# Antibody mutations against a TIGR02391 family protein

Target, a TIGR02391 family protein from Actinomycetes: MIELPPRTAPVRRLSFEGLHPAVAEASADLFADGHFSRAVNEAFKLIEVRVRDLLGSETSGTKLMDEAFGGKAPRLNIPGHEGRSGQDEQTGFHAIFRGAMLGICNPGAHELVVEQDAQEALEYVALASLLHRRLDSSTAES

Starting antibody Fv: VH: QVQLQESGPGLVKPSETLSLTCTVSGGSINVDTVFWTWIRQSPGKGLEWIGHITYNGRTHYNPSLKSRLTISIDTSKTQFSLKLSSVTAADTAIYYCVRRLLIGSKQIWGQGTMVTVSS VL: DIQMTQSPSSLSASVGDRVTITCQASQDIRDDLNWYQQKPGKAPKLLIYDASYLRTGVPSRFSGSGSGTDFTFTISSLQPEDIATYFCQHSGLRYNAFGGGTKVEIK

Here is the predicted structure of the unmutated complex.
């Protein structure tokens, strides 16, 4: 009993199969062809498009994320714990969405790094996948 | 591989309703970030976006057609459809169904179907 | 409504020539502009998306530039297989509009 063999299902390698379907649709072929910076950009630009669609807004970038997740009465609410923990989750994801538009949707900010490191590019794409899943679970207007 | 095929009558009388169906094969229609799109092409107006629908039923229509237009989706049949009422000769065109993301390079076009509006 | 004005409506050039096509949007559309090639009897084929990015498999002689309202499509060295009609498209979430097209022929 002390040293049982590992259970059968090892932790799966990070792959597009396990990521959000929107990310796979937008980026998998680009990634497979070695277009890593474009694969990252497509996945994050699609987040912006989805948020704009959910709001019916014409804004973009960080202003769009502030309109969506910020303020006293956010238009999109991240599901979470009640009370202060839920407020912290909302504030935290507002900052993450805002920062992704500012720091990742600008191709020059990451282009050289991800072009030479497929693992890092895949990590960026995985972050986009997480944000797409948070959008799936978000609710419009409280 | 995902393939799209338009189907419907090739001839429609003026004032009647044009009805087309796009059948999607080789893949799922219930992908949230895909816009199931209708586009037409006529000698007089060139290429014209008609509108699109997502798998959960959200639509956007060309304002010039909105009052006569319904786009719908049937996920159980892997189909989406177009209805355009009160047609005139100006609605004569090749009609394409298109699978696209709003951004990015992934697009799949049907072959197109010719619809003539004539008495 | 956003209108796309494409110029010229047709052109004729020799193999090896540089070809330039322009599109003007009636208002700022950022980089939400695509370029398509259409050959007779075929559906349009996407060549360039988001104003400047080549679709995978499109030859490098094709390029696009611009943002806001003024956009340019260039074929750096025209080839016989490039005979086609080319279209710009504003591809917005709630509205899409195509330019009038440019028919490109070989002298």
């Amino acid at each position: 009993m002390i040293e049982l063999p590992p259970r059968t299902a090892p932790v799966r390698r990070l792959s597009f199969e396990g990521l959000h379907p929107a990310v796979a649709e937008a980026s998998a072929d680009l990634f497979a062809d070695g277009h890593f910076s474009r694969a990252v950009n497509e996945a994050f630009k699609l987040i912006e498009v989805r948020v704009r669609d959910l709001l019916g807004s014409e804004t973009s970038g960080t202003k769009l994320m502030d309109e969506a997740f910020g303020g006293k009465a956010p238009r999109l609410n991240i599901p979470g714990h009640e009370g202060r923990s839920g407020q912290d989750e909302q504030t935290g994801f507002h900052a993450i969405f805002r920062g992704a538009m500012l720091g990742i949707c600008n191709p020059g900010a990451h282009e050289l790094v991800v072009e030479q490191d497929a693992q890092e590019a895949l990590e960026y794409v995985a972050l986009a996948s997480l944000l797409h899943r948070r959008l799936d679970s978000s609710t419009a207007e409280s | 591989q995902v393939q799209l095929q338009e189907s419907g009558p090739g001839l429609v009388k003026p004032s009647e309703t044009l009805s087309l169906t796009c059948t999607v094969s080789g893949g799922s229609i219930n992908v949230d970030t895909v816009f199931w799109t209708w586009i037409r092409q006529s000698p007089g107006k060139g290429l014209e976006w008609i509108g699109h629908i997502t798998y959960n039923g959200r639509t956007h229509y060309n304002p010039s057609l909105k009052s006569r237009l319904t786009i719908s989706i049937d996920t159980s049949k892997t189909q989406f459809s177009l209805k355009l009422s009160s047609v005139t000769a100006a609605d004569t065109a090749i009609y394409y169904c298109v699978r696209r993301l709003l951004i990015g390079s992934k697009q799949i076009w049907g072959q197109g179907t010719m619809v003539t509006v004539s008495s | 409504d956003i209108q796309m004005t494409q110029s010229p409506s047709s052109l004729s050039a020799s193999v090896g020539d540089r070809v330039t096509i322009t599109c003007q949007a009636s208002q700022d559309i950022r980089d939400d502009l695509n370029w398509y090639q259409q050959k007779p009897g075929k559906a349009p084929k996407l060549l360039i998306y988001d104003a400047s990015y080549l679709r995978t498999g499109v030859p490098s002689r094709f390029s696009g530039s611009g943002s806001g309202t003024d956009f340019t499509f260039t074929i750096s060295s025209l080839q016989p297989e490039d005979i086609a009609t080319y279209f710009c498209q504003h591809s917005g979430l709630r509205y899409n509009a195509f330019g009038g097209g440019t028919k490109v022929e070989i002298k």

The site is mostly helical. It combines nonpolar residues (P21, A22, A26, L30, L46, V49, L54) with acidic ones (E25, D29, D33, E42, D53) and basic ones (R38, K45, R50, R52), while loops contribute H20 and G56 to E58.

Binder residues always carry VH or VL, and residues without a chain label belong to the target. Numbering is sequential along each chain. Every structure and outcome here is computed rather than measured. Each mutant is built on, and compared with, the best design so far, called the incumbent.

1. Problem: In the starting design, VH T33 in CDR-H1 rests against target A22, L46 and R50, while VH S105 in CDR-H3 makes no lasting contact. Is VH T33Y+S105R predicted to outperform that design?

Solution: Yes, by a wide margin, and it becomes the incumbent. VH Y33 keeps the old contacts and extends to H20 and P21. VH R105 forms salt bridges with D29 and E42, hydrogen-bonds to the A26 backbone and lies against L30. The ring probably fills spare room while the arginine complements an acidic patch, but their shares of the gain cannot be separated.

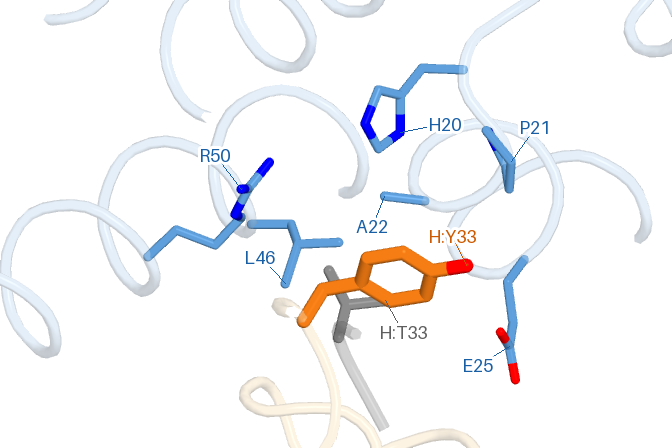
VH T33Y, with the old side chain in gray, the new one in orange, and target H20, P21, A22, E25, L46 and R50 in blue. The close-ups each come from a single predicted structure, whose polar contacts are dashed; some don't hold up in repeat predictions, and the text doesn't count them.

2. Problem: VH Y33 covers target H20, P21, A22, L46 and R50, and VH R105 engages A26, D29, L30 and E42. Does VH Y33R+R105K improve predicted affinity?

Solution: No, predicted affinity drops sharply. The mutant cannot be placed reliably on the target, so its contacts are unknown. Putting a positive charge near R50 and giving up the arginine between the acids could both contribute.

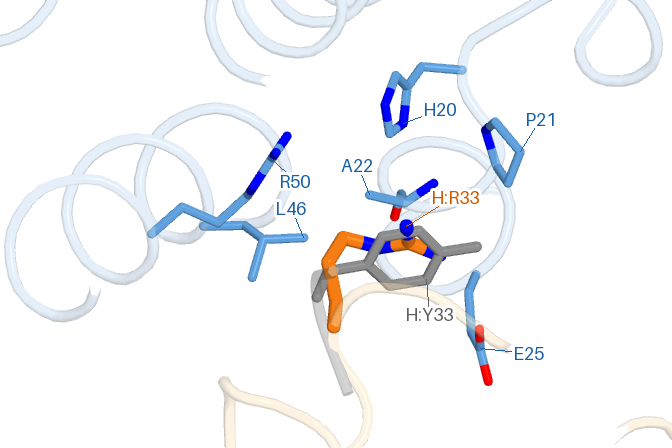
VH Y33R with target H20, P21, A22, E25, L46 and R50.

3. Problem: VH I103 in CDR-H3 sits against target E42, K45, L46 and V49. VL R94 in CDR-L3 hydrogen-bonds to the G56 backbone and pairs with E58. What does VH I103V + VL R94K do to predicted affinity?

Solution: It reduces it, and the incumbent stays. VH V103 touches only K45 and L46, whereas VL K94 preserves the arginine's interactions. VL R30 also comes near the similarly charged R52. The valine is a plausible cause, though this pair cannot establish that.

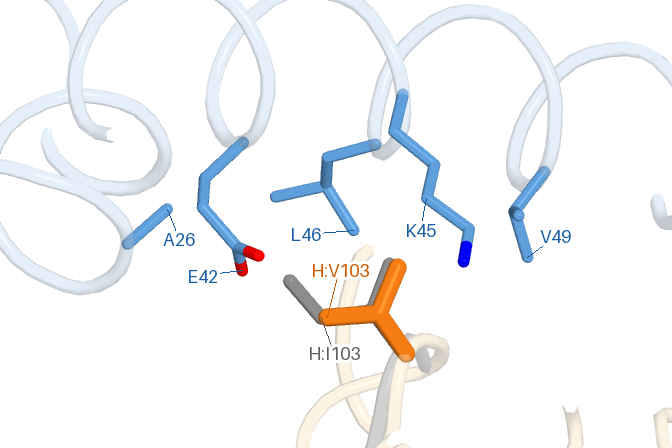
VH I103V with target A26, E42, K45, L46 and V49.

4. Problem: With VH I103 again touching target E42, K45, L46 and V49, would you expect VH I103V alone to destabilise the complex?

Solution: Yes, the modelled complex is less stable. VH V103 retains only L46 and V49. Valine probably gives up some of isoleucine's packing while offering the charged neighbours nothing in return.

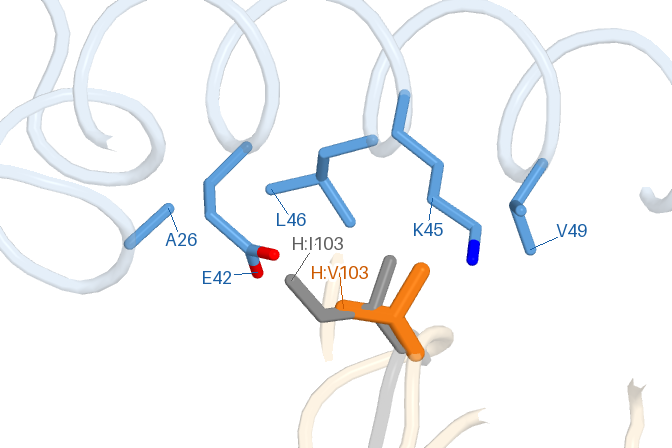
VH I103V beside target A26, E42, K45, L46 and V49.

5. Problem: VL Y53 in CDR-L2 leans on target R38. Is it fair to say that VL Y53H outperforms the incumbent in predicted binding?

Solution: No, the predictions are about level, and the mutation is not kept. VL H53 still lies against R38 and adds a hydrogen bond to it. The smaller polar ring seems to do much the same job.

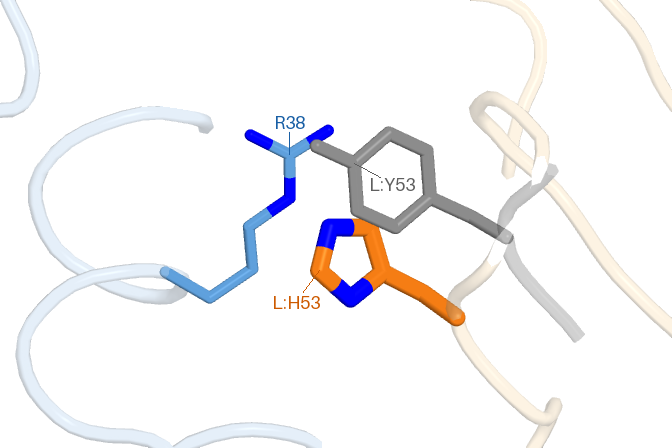
VL Y53H with target R38.

6. Problem: VH R105 bridges target D29 and E42, bonds to the A26 backbone and touches L30. Can you tell whether VH R105K improves predicted affinity?

Solution: It does not; predicted affinity drops. VH K105 keeps only the L30 contact, and VH K106 loses a hydrogen bond to the E25 backbone. Positive charge alone appears insufficient, probably because arginine's broad guanidinium group reaches several partners at once.

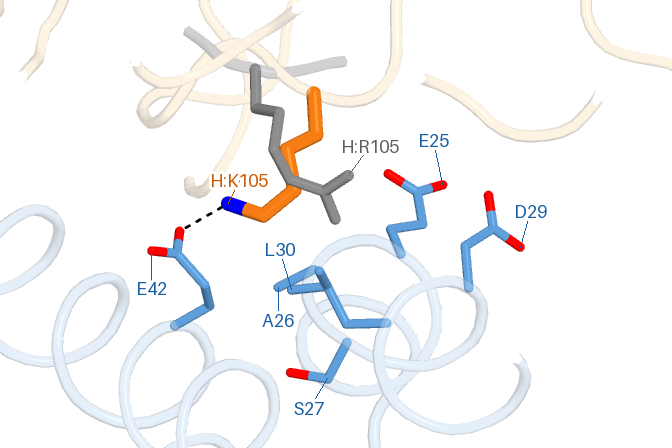
VH R105K with target E25, A26, S27, D29, L30 and E42.

7. Problem: VH I103 meets both charged target residues (E42, K45) and nonpolar ones (L46, V49). What does VH I103T do to predicted affinity?

Solution: It raises it, and this mutant becomes the incumbent. VH T103 contacts K45 and L46. Nearby, VH L101 gains L46, VH K106 settles against E25, and VH R105 exchanges its E42 salt bridge for packing. Threonine is about the size of valine, so its hydroxyl may be what suits this partly charged surface. It shows no hydrogen bond to the target here, however, so the explanation is tentative.

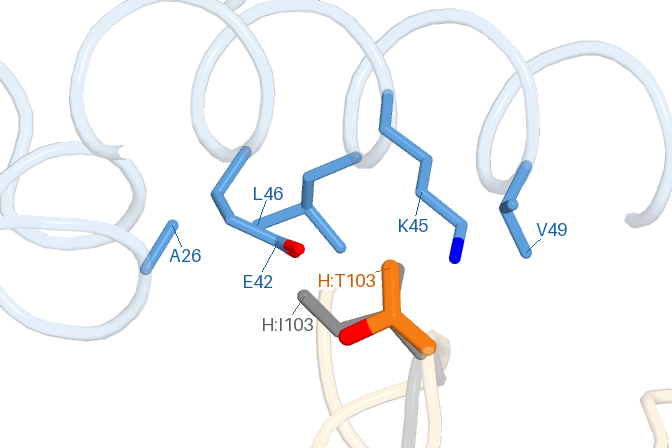
VH I103T with target A26, E42, K45, L46 and V49.

8. Problem: VH H60 in CDR-H2 only grazes target D53, while VL Y53 now both touches and hydrogen-bonds to R38. Would you expect VH H60Y + VL Y53I to destabilise the complex?

Solution: Yes, computed stability falls, and neither mutation is kept. VH Y60 gains a hydrogen bond to D53. VL I53 touches R38 without bonding to it, and VL D50 loses its salt bridge to R38. These contacts do not reveal which mutation is responsible.

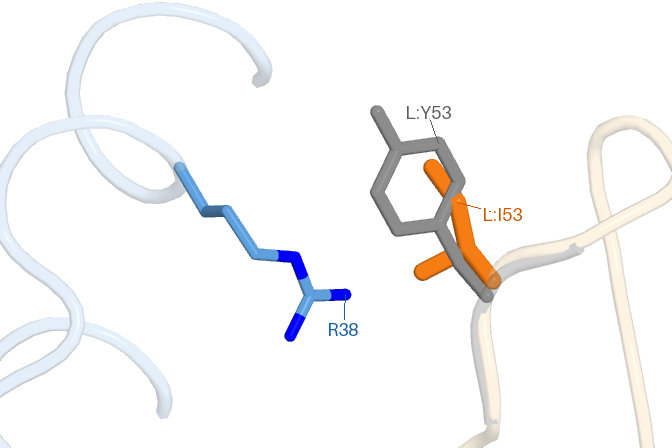
VL Y53I with target R38, the old binder superimposed on the new pose.

9. Problem: VH Y33 covers target H20, P21, A22, E25 and L46. VL Y53 bonds to R38, VL L93 rests on V49 and R52, and VL R94 pairs with E58. Is VH Y33L + VL Y53F+L93S+R94A predicted to outperform the incumbent?

Solution: No, it is predicted to underperform. VH L33 keeps only A22, VL F53 touches R38 without the hydrogen bond, VL S93 shifts to D53, and VL A94 merely brushes R52 and S57. VH R99 also loses its salt bridge to E25. Together these losses probably outweigh the gains elsewhere, which include a hydrogen bond from VH T103 to E42.

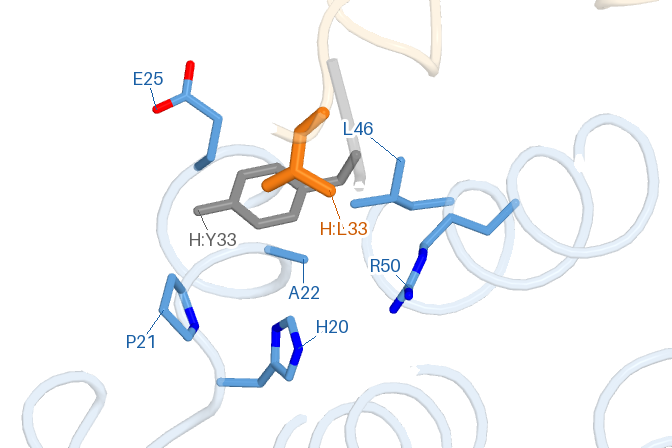
VH Y33L with target H20, P21, A22, E25, L46 and R50.

10. Problem: VH R58 in CDR-H2 lies against target D53 and hydrogen-bonds to its backbone. Does VH R58F improve predicted affinity?

Solution: No, predicted affinity falls steeply. VH F58 finds no consistent contact with the target. Arginine probably suits the exposed backbone carbonyls near this helix end, to which phenylalanine's ring cannot donate a hydrogen bond.

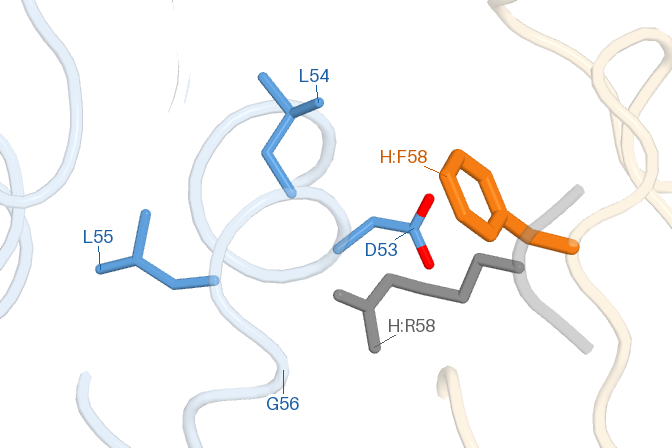
VH R58F with target D53, L54, L55 and G56.

11. Problem: VL Y53 rests on target R38 and hydrogen-bonds to it. What does VL Y53K do to predicted affinity?

Solution: It leaves it about the same, so the incumbent stays. VL K53 forms a salt bridge with E42 but sits near the positive K45. Target R38 gains a hydrogen bond from VL Y49 and loses its salt bridge with VL D50. The gains and losses appear to cancel.

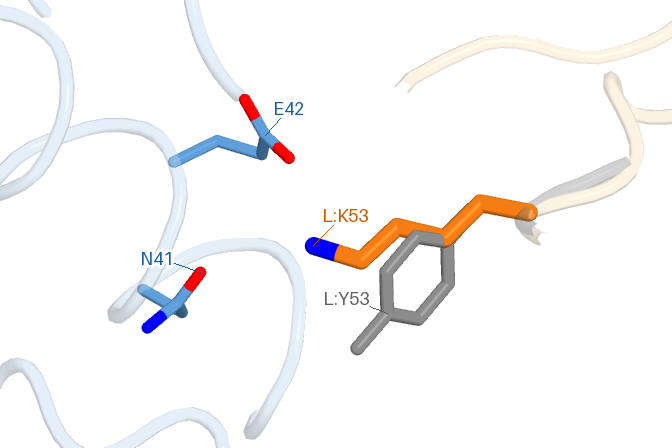
VL Y53K with target N41 and E42, the old binder superimposed on the new pose.

12. Problem: In CDR-H1, VH D32 grazes target R50 and VH F35 presses on D53. In CDR-H2, VH T54 and VH N56 just reach D53 and L54, respectively. Would you expect VH D32G+F35L+T54N+N56M to destabilise the complex?

Solution: No, the complex is predicted to be more stable, and this mutant becomes the incumbent. The backbone of VH G32 hydrogen-bonds to R50, and VH N54 touches and hydrogen-bonds to D53, which VH L102 now also contacts. VH L35 and VH M56 make only marginal contact. The new hydrogen bonds may explain the gain, but no single mutation can be credited.

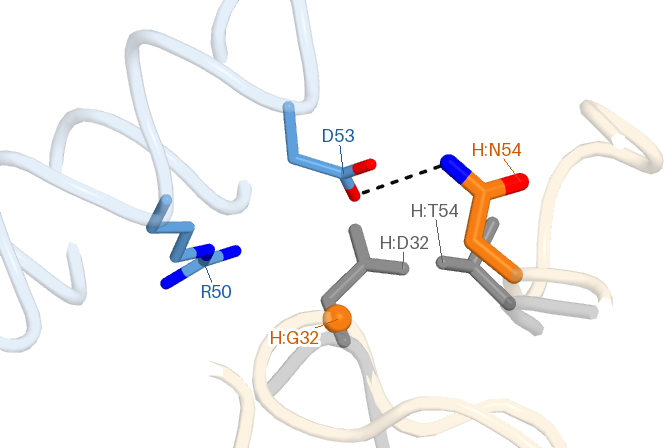
VH D32G+T54N with target R50 and D53.

13. Problem: VH Y55 in CDR-H2 skims target L54. In CDR-H3, VH L102 lies against L46, V49, R50 and D53, and VH T103 against K45, L46 and V49. Framework residue VL Y49 hydrogen-bonds to R38. Is VH Y55R+L102R+T103S + VL Y49F predicted to outperform the incumbent?

Solution: No, it is predicted to do far worse, and no dependable bound structure emerges. Arginine at VH 102 may fit poorly on a nonpolar patch beside R50, and VL F49 lacks the hydroxyl for bonding to R38, but any of the mutations could contribute.

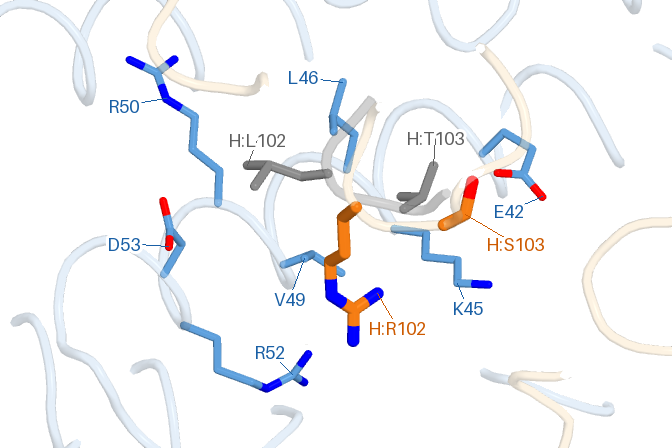
VH L102R+T103S with target E42, K45, L46, V49, R50, R52 and D53, the mutant superimposed on the incumbent's pose.

14. Problem: VH Y33 spans target H20, P21, A22 and L46. Does VH Y33L on its own improve predicted affinity?

Solution: No, predicted affinity drops. VH L33 touches L46 and R50 but no longer reaches H20, P21 or A22. Hydrogen bonds from VH G32 to R50, and from VH N54 and VH R58 to D53, disappear, although VH R58 and VH R105 gain salt bridges. The tyrosine may both cover its patch and help seat the neighbouring loops.

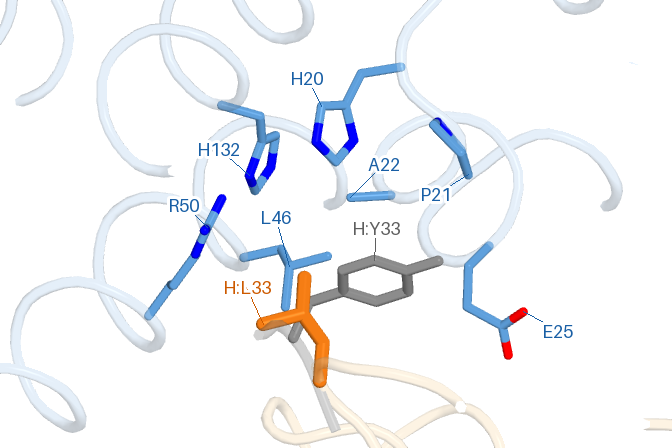
VH Y33L with target H20, P21, A22, E25, L46, R50 and H132.

The best design overall is mutant 12, which carries VH D32G+T33Y+F35L+T54N+N56M+I103T+S105R and an unchanged VL. It is predicted to bind far better than the starting design, and its interface is modelled with confidence.

Final sequence: VH: QVQLQESGPGLVKPSETLSLTCTVSGGSINVGYVLWTWIRQSPGKGLEWIGHINYMGRTHYNPSLKSRLTISIDTSKTQFSLKLSSVTAADTAIYYCVRRLLTGRKQIWGQGTMVTVSS VL: DIQMTQSPSSLSASVGDRVTITCQASQDIRDDLNWYQQKPGKAPKLLIYDASYLRTGVPSRFSGSGSGTDFTFTISSLQPEDIATYFCQHSGLRYNAFGGGTKVEIK

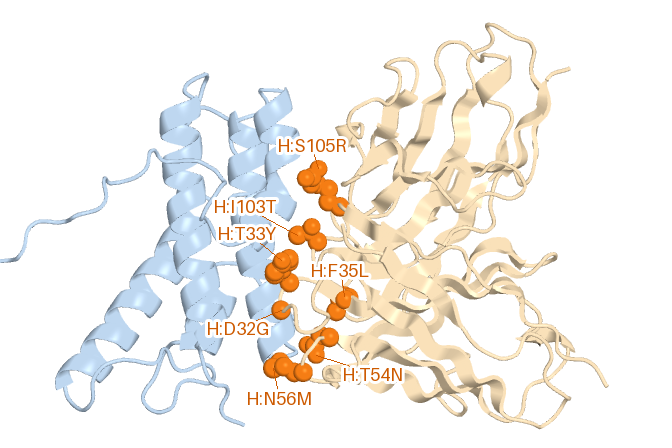
The whole final complex, with the target in pale blue, the binder in pale orange and the side chains that differ from the start as orange spheres.

Against this target, the predictions favor tyrosine at VH 33 to cover H20, P21, A22 and L46, arginine at VH 105 beside D29 and E42, and arginine at VH 58 to bond to the backbone at D53 and L54. At VH 103 they prefer small, polar threonine to isoleucine, and isoleucine to valine. Single mutations support each of these preferences.

Glycine at VH 32 and asparagine at VH 54, which hydrogen-bond to R50 and D53, are favored only as part of a group. The modelled interface also uses leucines at VH 101, VH 102 and VL 93 around L46 and V49, and basic side chains at VH 99, VH 106 and VL 94 opposite E25, D29 and E58, though none of these is tested alone. VL 53 is more permissive, accepting tyrosine, histidine or lysine about equally.

The predictions argue against leucine at VH 33, phenylalanine at VH 58, and even the conservative choices of valine at VH 103 and lysine at VH 105. With less certainty, because other mutations accompany them, they also discourage arginine at VH 33 or VH 102, facing target L46 and R50.